Researcher: The target is the Thoeris protein ThsB, a TIR-like domain-containing protein from Bacillales.

Target sequence: MGKKVFVSYKSEPEDTRYKNLLVAWSENDNGYFDIKFNDMSVGVSINSENANYIKSVIKNRIKESSVFLILVGKNTHNSDWCKWEIDKAVELGKKIVAVKINKSYTPPANLYGIGAEWAMSFTYDAIKKALDS

Starting binder: SREEREEKRLYQAILLVLKRYYRQVRSLVESGDKENIKRGKKIYKEHVLSFRELVEGLKNENYKRVLNAQIKKIKELVSN

Here is the predicted structure of the unmutated complex.
Amino acid sequence: MGKKVFVSYKSEPEDTRYKNLLVAWSENDNGYFDIKFNDMSVGVSINSENANYIKSVIKNRIKESSVFLILVGKNTHNSDWCKWEIDKAVELGKKIVAVKINKSYTPPANLYGIGAEWAMSFTYDAIKKALDS
Amino acid sequence: SREEREEKRLYQAILLVLKRYYRQVRSLVESGDKENIKRGKKIYKEHVLSFRELVEGLKNENYKRVLNAQIKKIKELVSN
Repeated sequence: MGKKVFVSYKSEPEDTRYKNLLVAWSENDNGYFDIKFNDMSVGVSINSENANYIKSVIKNRIKESSVFLILVGKNTHNSDWCKWEIDKAVELGKKIVAVKINKSYTPPANLYGIGAEWAMSFTYDAIKKALDS
Repeated sequence: SREEREEKRLYQAILLVLKRYYRQVRSLVESGDKENIKRGKKIYKEHVLSFRELVEGLKNENYKRVLNAQIKKIKELVSN
């Protein structure tokens, strides 16, 4: 009966590494959070014909979650998919948690002014605090 | 201390992820299929090796030793 967390991230090696660390922590916590994520959009343009199906799947996964968490990696600010997922989570009224993989990384512009809770570093305590706030 | 707890949690998460990659890469290599073997090598190169940076940043020498041994085990799966 943990928090259902949808994790948005750009599918680059660094960001994937941190997504996998999050999954590992969720599994070690015996159900404190139940993590879902999307890797169906890898190699698919958000404007392509195939994107409509992927969008519907992602929207449903976000809808089923209680928290939308975005990992802010080096190039996340330029990810059309991540920006679309943020907008969808806001539309669905989800709690937004933003986790900076590196303090110096620029977040997507649409993460500002939406009441997000921030973890300014990738640590268990900072992320848990943001999730629990 | 808080720093020691955070380091231990990071160590435990890295270890779990590397053990999962070990099982995945082993399964791909043991299939004997050329495309699966290429996938296993790609996982090692792109994902497993990327953990070296985090591992070398740890202060606990025992954590580094255990994690580097795990990376070596995966390297051995993809070496011919």

Modeller: All structures and effects on binding here are computational predictions, not measurements.

Researcher: What does L16V/E46D do? Binder L16 rests against target A24, and binder E46 grazes target P13.

Modeller: The modelled interface is about as good as before, so the starting design remains the incumbent. Both shorter side chains keep those contacts, suggesting that the extra length matters little.

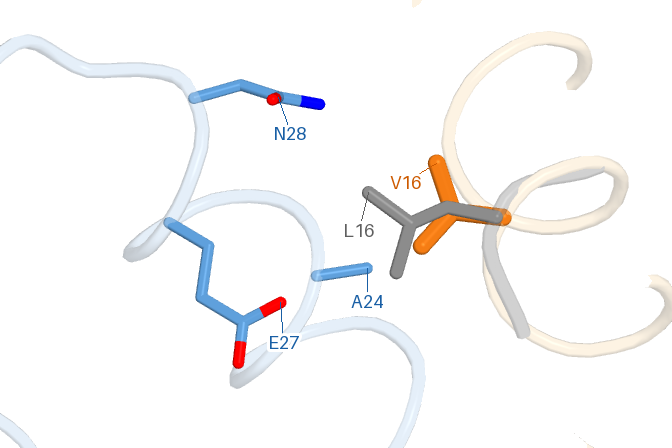
L16V near target A24, E27 and N28, with the old side chain gray, the new one orange and target residues blue. Each close-up shows one of several predicted models, with close polar atoms joined by dashes; the text follows the consensus of the predictions, so the two can differ.

Researcher: And R20E/E46K? Both reverse a charge, and binder R20 forms a salt bridge with target E27.

Modeller: Predicted binding hardly changes, and the incumbent stays. E20 has no stable contact and K46 still skims target P13, so the bridge appears dispensable.

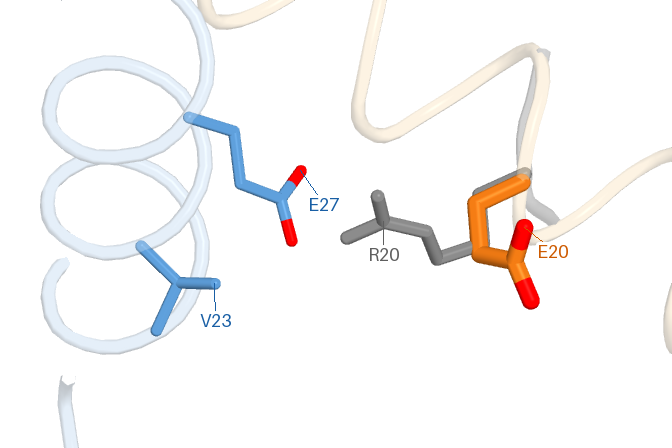
R20E beside target V23 and E27.

Researcher: R9Y/R20K alters that bridging residue and binder R9, which lies against target Y124 and has a backbone hydrogen bond with target W25.

Modeller: This variant is predicted to bind more tightly and becomes the incumbent. Y9 keeps both contacts and also packs against target W25, while K20 preserves the bridge. Binder I14 and S50 gain packing with target L21 and R17, respectively. A ring plausibly suits the aromatic patch, though neither mutation is tested alone.

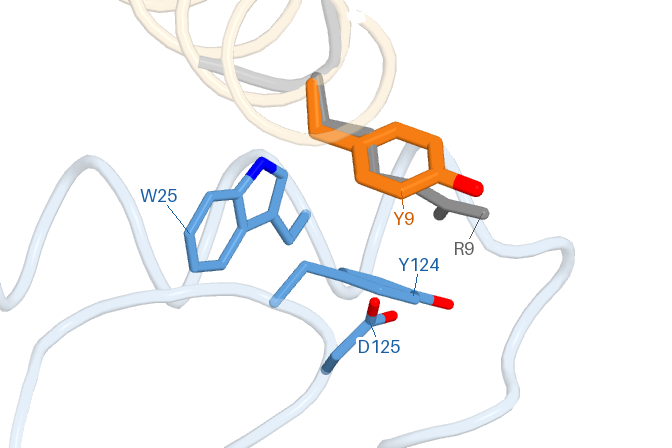
R9Y with target W25, Y124 and D125.

Researcher: What about R2Q/R5S? Binder R2 brushes target D125, and binder R5 makes a salt bridge to it.

Modeller: The prediction is essentially level, so neither is kept. Q2 hydrogen-bonds to target D125 while S5 loses contact, perhaps an even trade.

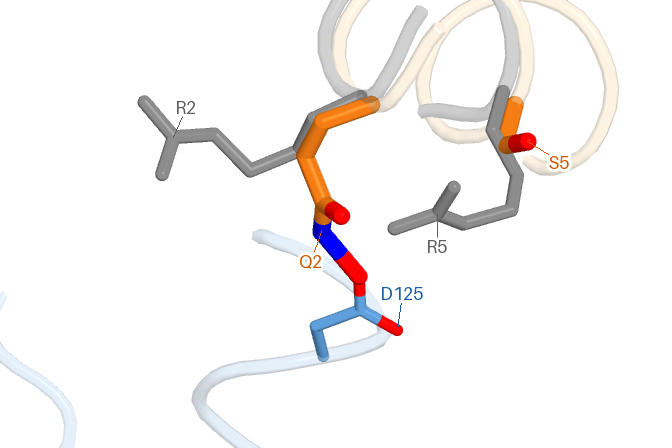
R2Q/R5S near target D125.

Researcher: Y9Q/L54Q replaces the new tyrosine and binder L54, which leans on target R17 and Y18.

Modeller: The modelled interface deteriorates, and the incumbent stands. Q9 loses the packing against target W25, Q54 exchanges its packing for a hydrogen bond to target R17, and binder S50 stops packing there. The polar amides probably replace the lost nonpolar surface poorly.

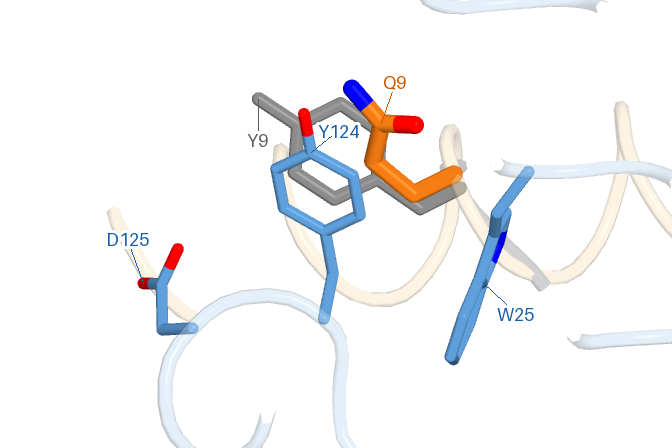
Y9Q with target W25, Y124 and D125.

Researcher: How does E46T/S50A fare? Binder E46 sits at the edge of target P13, while S50 meets target R17 through packing and a backbone hydrogen bond.

Modeller: Predicted binding holds steady, and the pair is dropped. T46 settles against target P13, and A50 keeps only the packing. Binder Q12 and L16 gain contacts with target N28 and E27, but binder L54 leaves target Y18. These shifts may cancel.

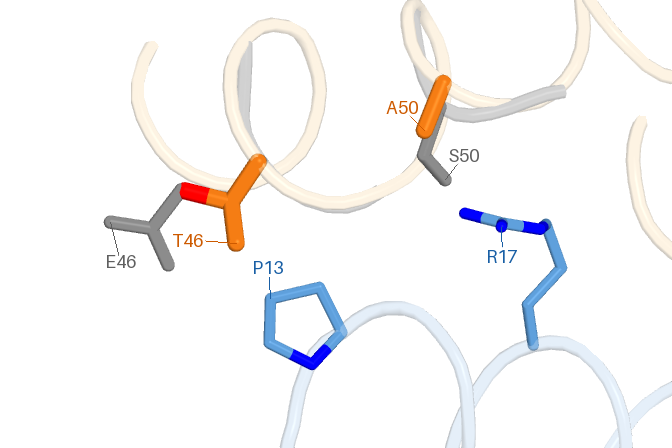
E46T/S50A beside target P13 and R17.

Researcher: And Y9M/F51W? Binder Y9 lies against target W25 and Y124, and F51 against target R17 and L21.

Modeller: Weaker binding is predicted, so the incumbent remains. M9 loses packing with target W25, while W51 keeps the old partners. Binder L10 reaches target L21 as binder I14 and V17 leave it, and binder Y21 loses its hydrogen bond to target N20. Either the missing ring at 9 or the larger one at 51 could be responsible.

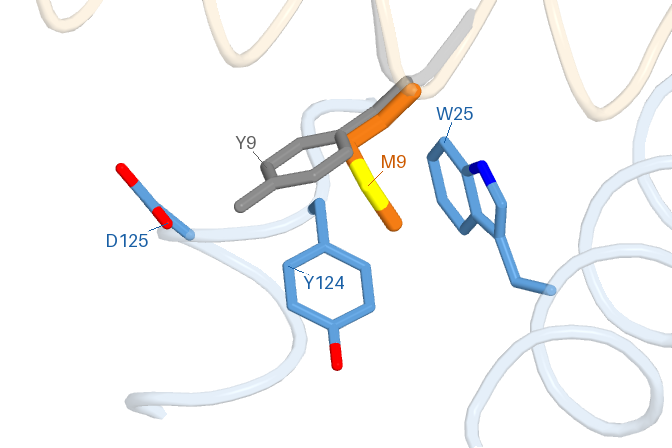
Y9M with target W25, Y124 and D125.

Researcher: E6S/E46F changes peripheral E46 and binder E6, which nestles against target T123, Y124 and D125 and hydrogen-bonds to the backbone of the latter two.

Modeller: The variant is predicted to bind more weakly and is set aside. S6 only grazes target T123, and F46 finds no lasting partner. Glutamate's reach to the backbone probably outweighs its repulsion from target D125.

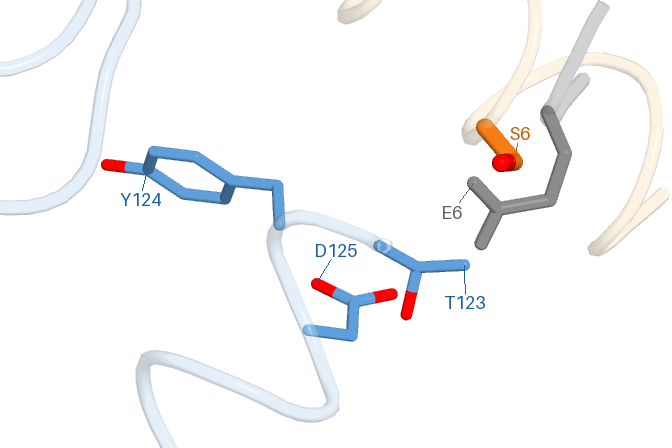
E6S beside target T123, Y124 and D125.

Researcher: What happens with L10G/K20V? Binder L10 lightly contacts target L21 and W25, and K20 pairs with target E27.

Modeller: The modelled interface deteriorates sharply, and the incumbent stays. The binder can no longer be placed reliably, so contacts cannot explain this. Since losing the bridge is tolerated in R20E/E46K, I suspect destabilization of the first helix: glycine, and to a lesser degree valine, form helices poorly.

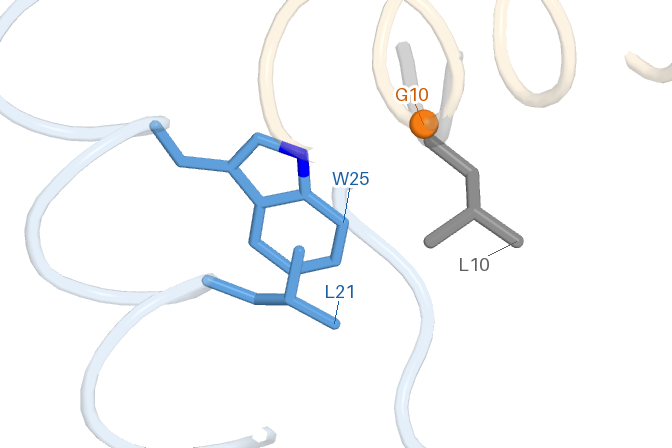
L10G near target L21 and W25.

Researcher: And R2E/A13R? Binder R2 skims target D125, while A13 tucks against target L21 and W25.

Modeller: Predicted binding is far weaker, so both are discarded. No dependable arrangement emerges. Arginine probably cannot fit where alanine's methyl sits, although E2 might also repel target D125.

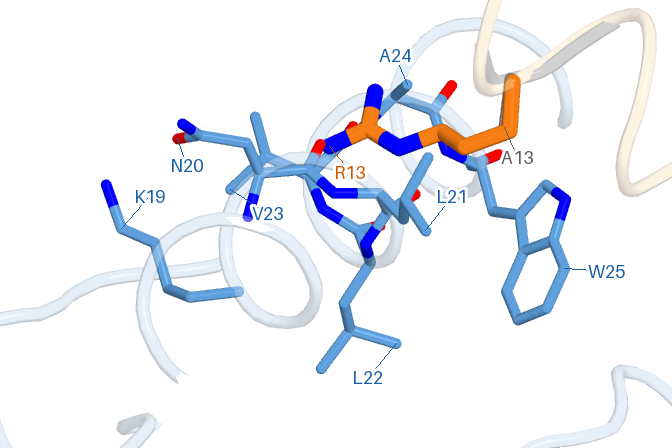
A13R, overlaid on the incumbent's pose, with target residues including L21, A24 and W25.

Researcher: Y21F/E46N removes the binder hydroxyl that bonds to target N20 and the charge near target P13.

Modeller: There is little predicted difference, and the incumbent holds. F21 just brushes target N20, N46 has no steady partner, and binder I14 and S50 lose their packing. That hydrogen bond seems optional.

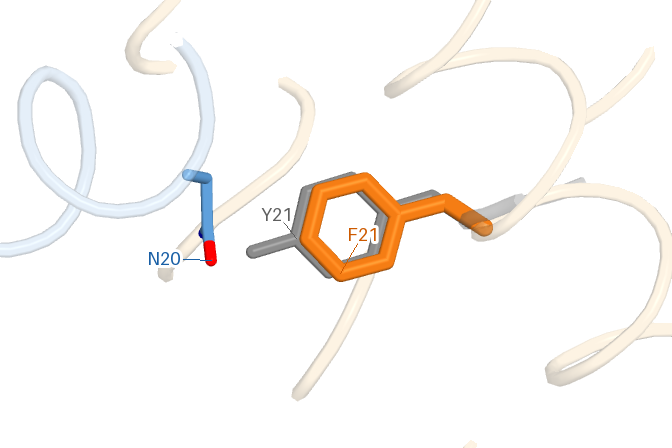
Y21F beside target N20.

Researcher: What about F51Y/V55I? Binder F51 contacts target R17 and L21, while V55 has no consistent target contact.

Modeller: The modelled interface improves, making this the incumbent. Y51 stays against target R17 and trades target L21 for a hydrogen bond to target N20. Binder I14 and V17 also leave target L21, and L54 leaves target Y18. The hydroxyl may explain the gain, but I55, still clear of the target, could help within the binder.

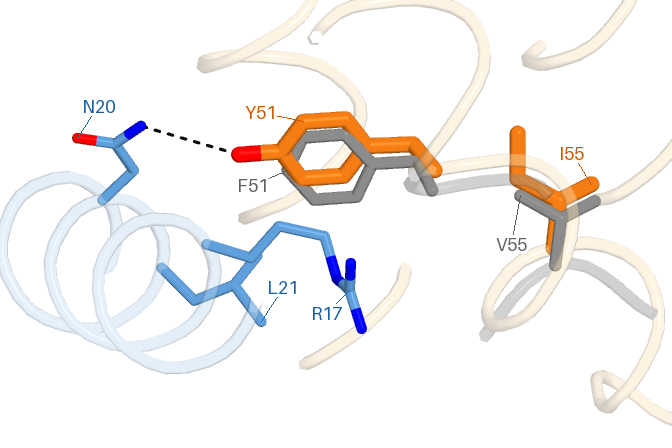
F51Y/V55I with target R17, N20 and L21.

Researcher: E6M/Y51K replaces that tyrosine and the glutamate holding the backbone of target Y124 and D125.

Modeller: It is predicted to bind much more weakly and is not adopted. Its placement is uncertain, but methionine cannot reproduce the carboxylate's hydrogen bonds, and lysine may repel target R17.

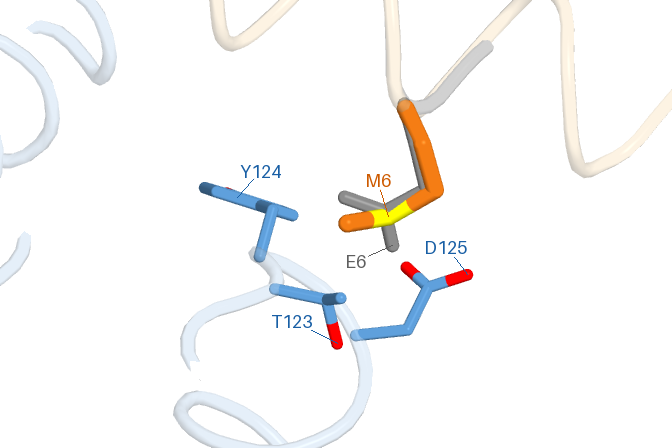
E6M, overlaid on the incumbent's pose, with target T123, Y124 and D125.

Researcher: And A13Y/L16F? Binder A13 sits against target L21 and W25, and L16 against target A24 and E27.

Modeller: The modelled interface deteriorates greatly, leaving the incumbent in place. Y13 meets target A24 and W25, and F16 adds target N28, but binder Y9 loses both its packing and its hydrogen bond with target W25. Bulk at 13 probably disrupts the close fit, consistent with the A13R variant.

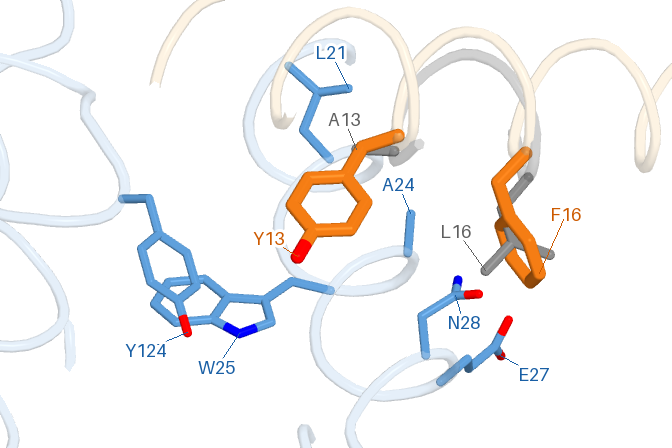
A13Y/L16F among target L21, A24, W25, E27, N28 and Y124.

Researcher: How about H47Y/S50L? In the incumbent, H47 has no stable target contact and S50 rests on target R17.

Modeller: Tighter binding is predicted, and this becomes the incumbent. Y47 covers target P13 and T16, while L50 meets target P13 and has a backbone hydrogen bond with target R17. Binder L54 gains packing against that arginine, although Y51 loses its bond to target N20. Together, the larger side chains probably bury more of this target helix.

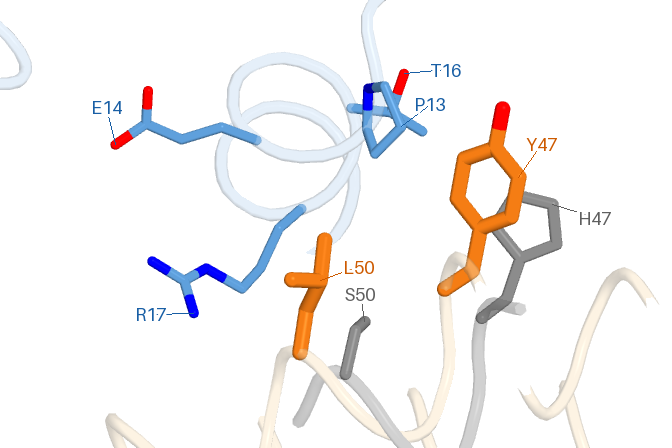
H47Y/S50L with target P13, E14, T16 and R17.

Researcher: What does V25I/S79A do? These sit in the binder's first and third helices, neither steadily touching the target.

Modeller: Predicted binding stays much the same, so the incumbent is retained. Both remain off the interface, which probably explains it, though binder Q12 gains a backbone hydrogen bond with target N28.

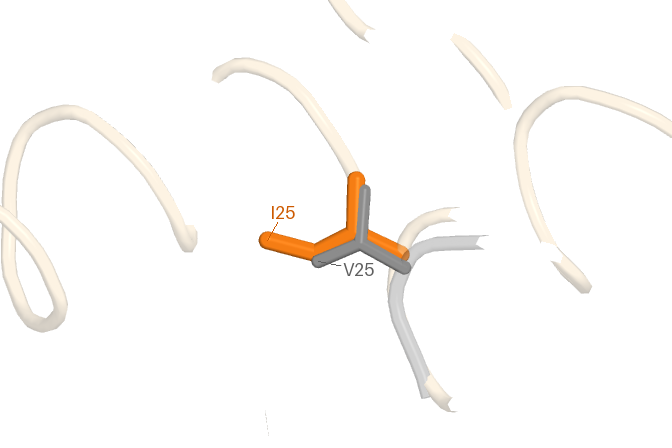
V25I, with no target residue close enough to draw.

Researcher: Which design is best overall?

Modeller: The one carrying R9Y/R20K/H47Y/S50L/F51Y/V55I. Its interface is confidently modelled, and it is predicted to bind far more tightly than the start.

Final binder: SREEREEKYLYQAILLVLKKYYRQVRSLVESGDKENIKRGKKIYKEYVLLYRELIEGLKNENYKRVLNAQIKKIKELVSN

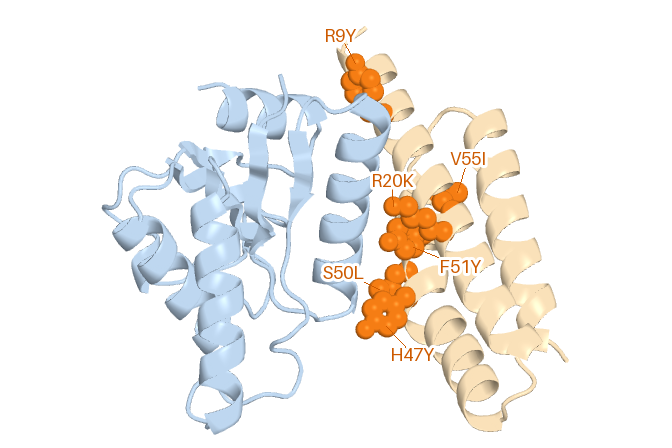
The final complex, with the target pale blue, the binder pale orange and side chains that differ from the start as orange spheres.

Researcher: What does this target want from a binder?

Modeller: The mutations come in pairs, so individual preferences are inferred. On the binder's first helix, the predictions favor glutamate at 6 for the backbone of target Y124 and D125, tyrosine at 9 beside target W25 and Y124, a helix-forming leucine at 10, and a small alanine at 13. On the second, they favor tyrosine at 47 and leucine at 50 over target P13, with tyrosine at 51 and leucine at 54 against target R17.

Binder position 46 tolerates varied chemistry, and the polar contacts from 5, 20 and 21 appear expendable. The predictions disfavor bulk at 13, glycine at 10, lysine at 51, and loss of the carboxylate at 6 or the ring at 9.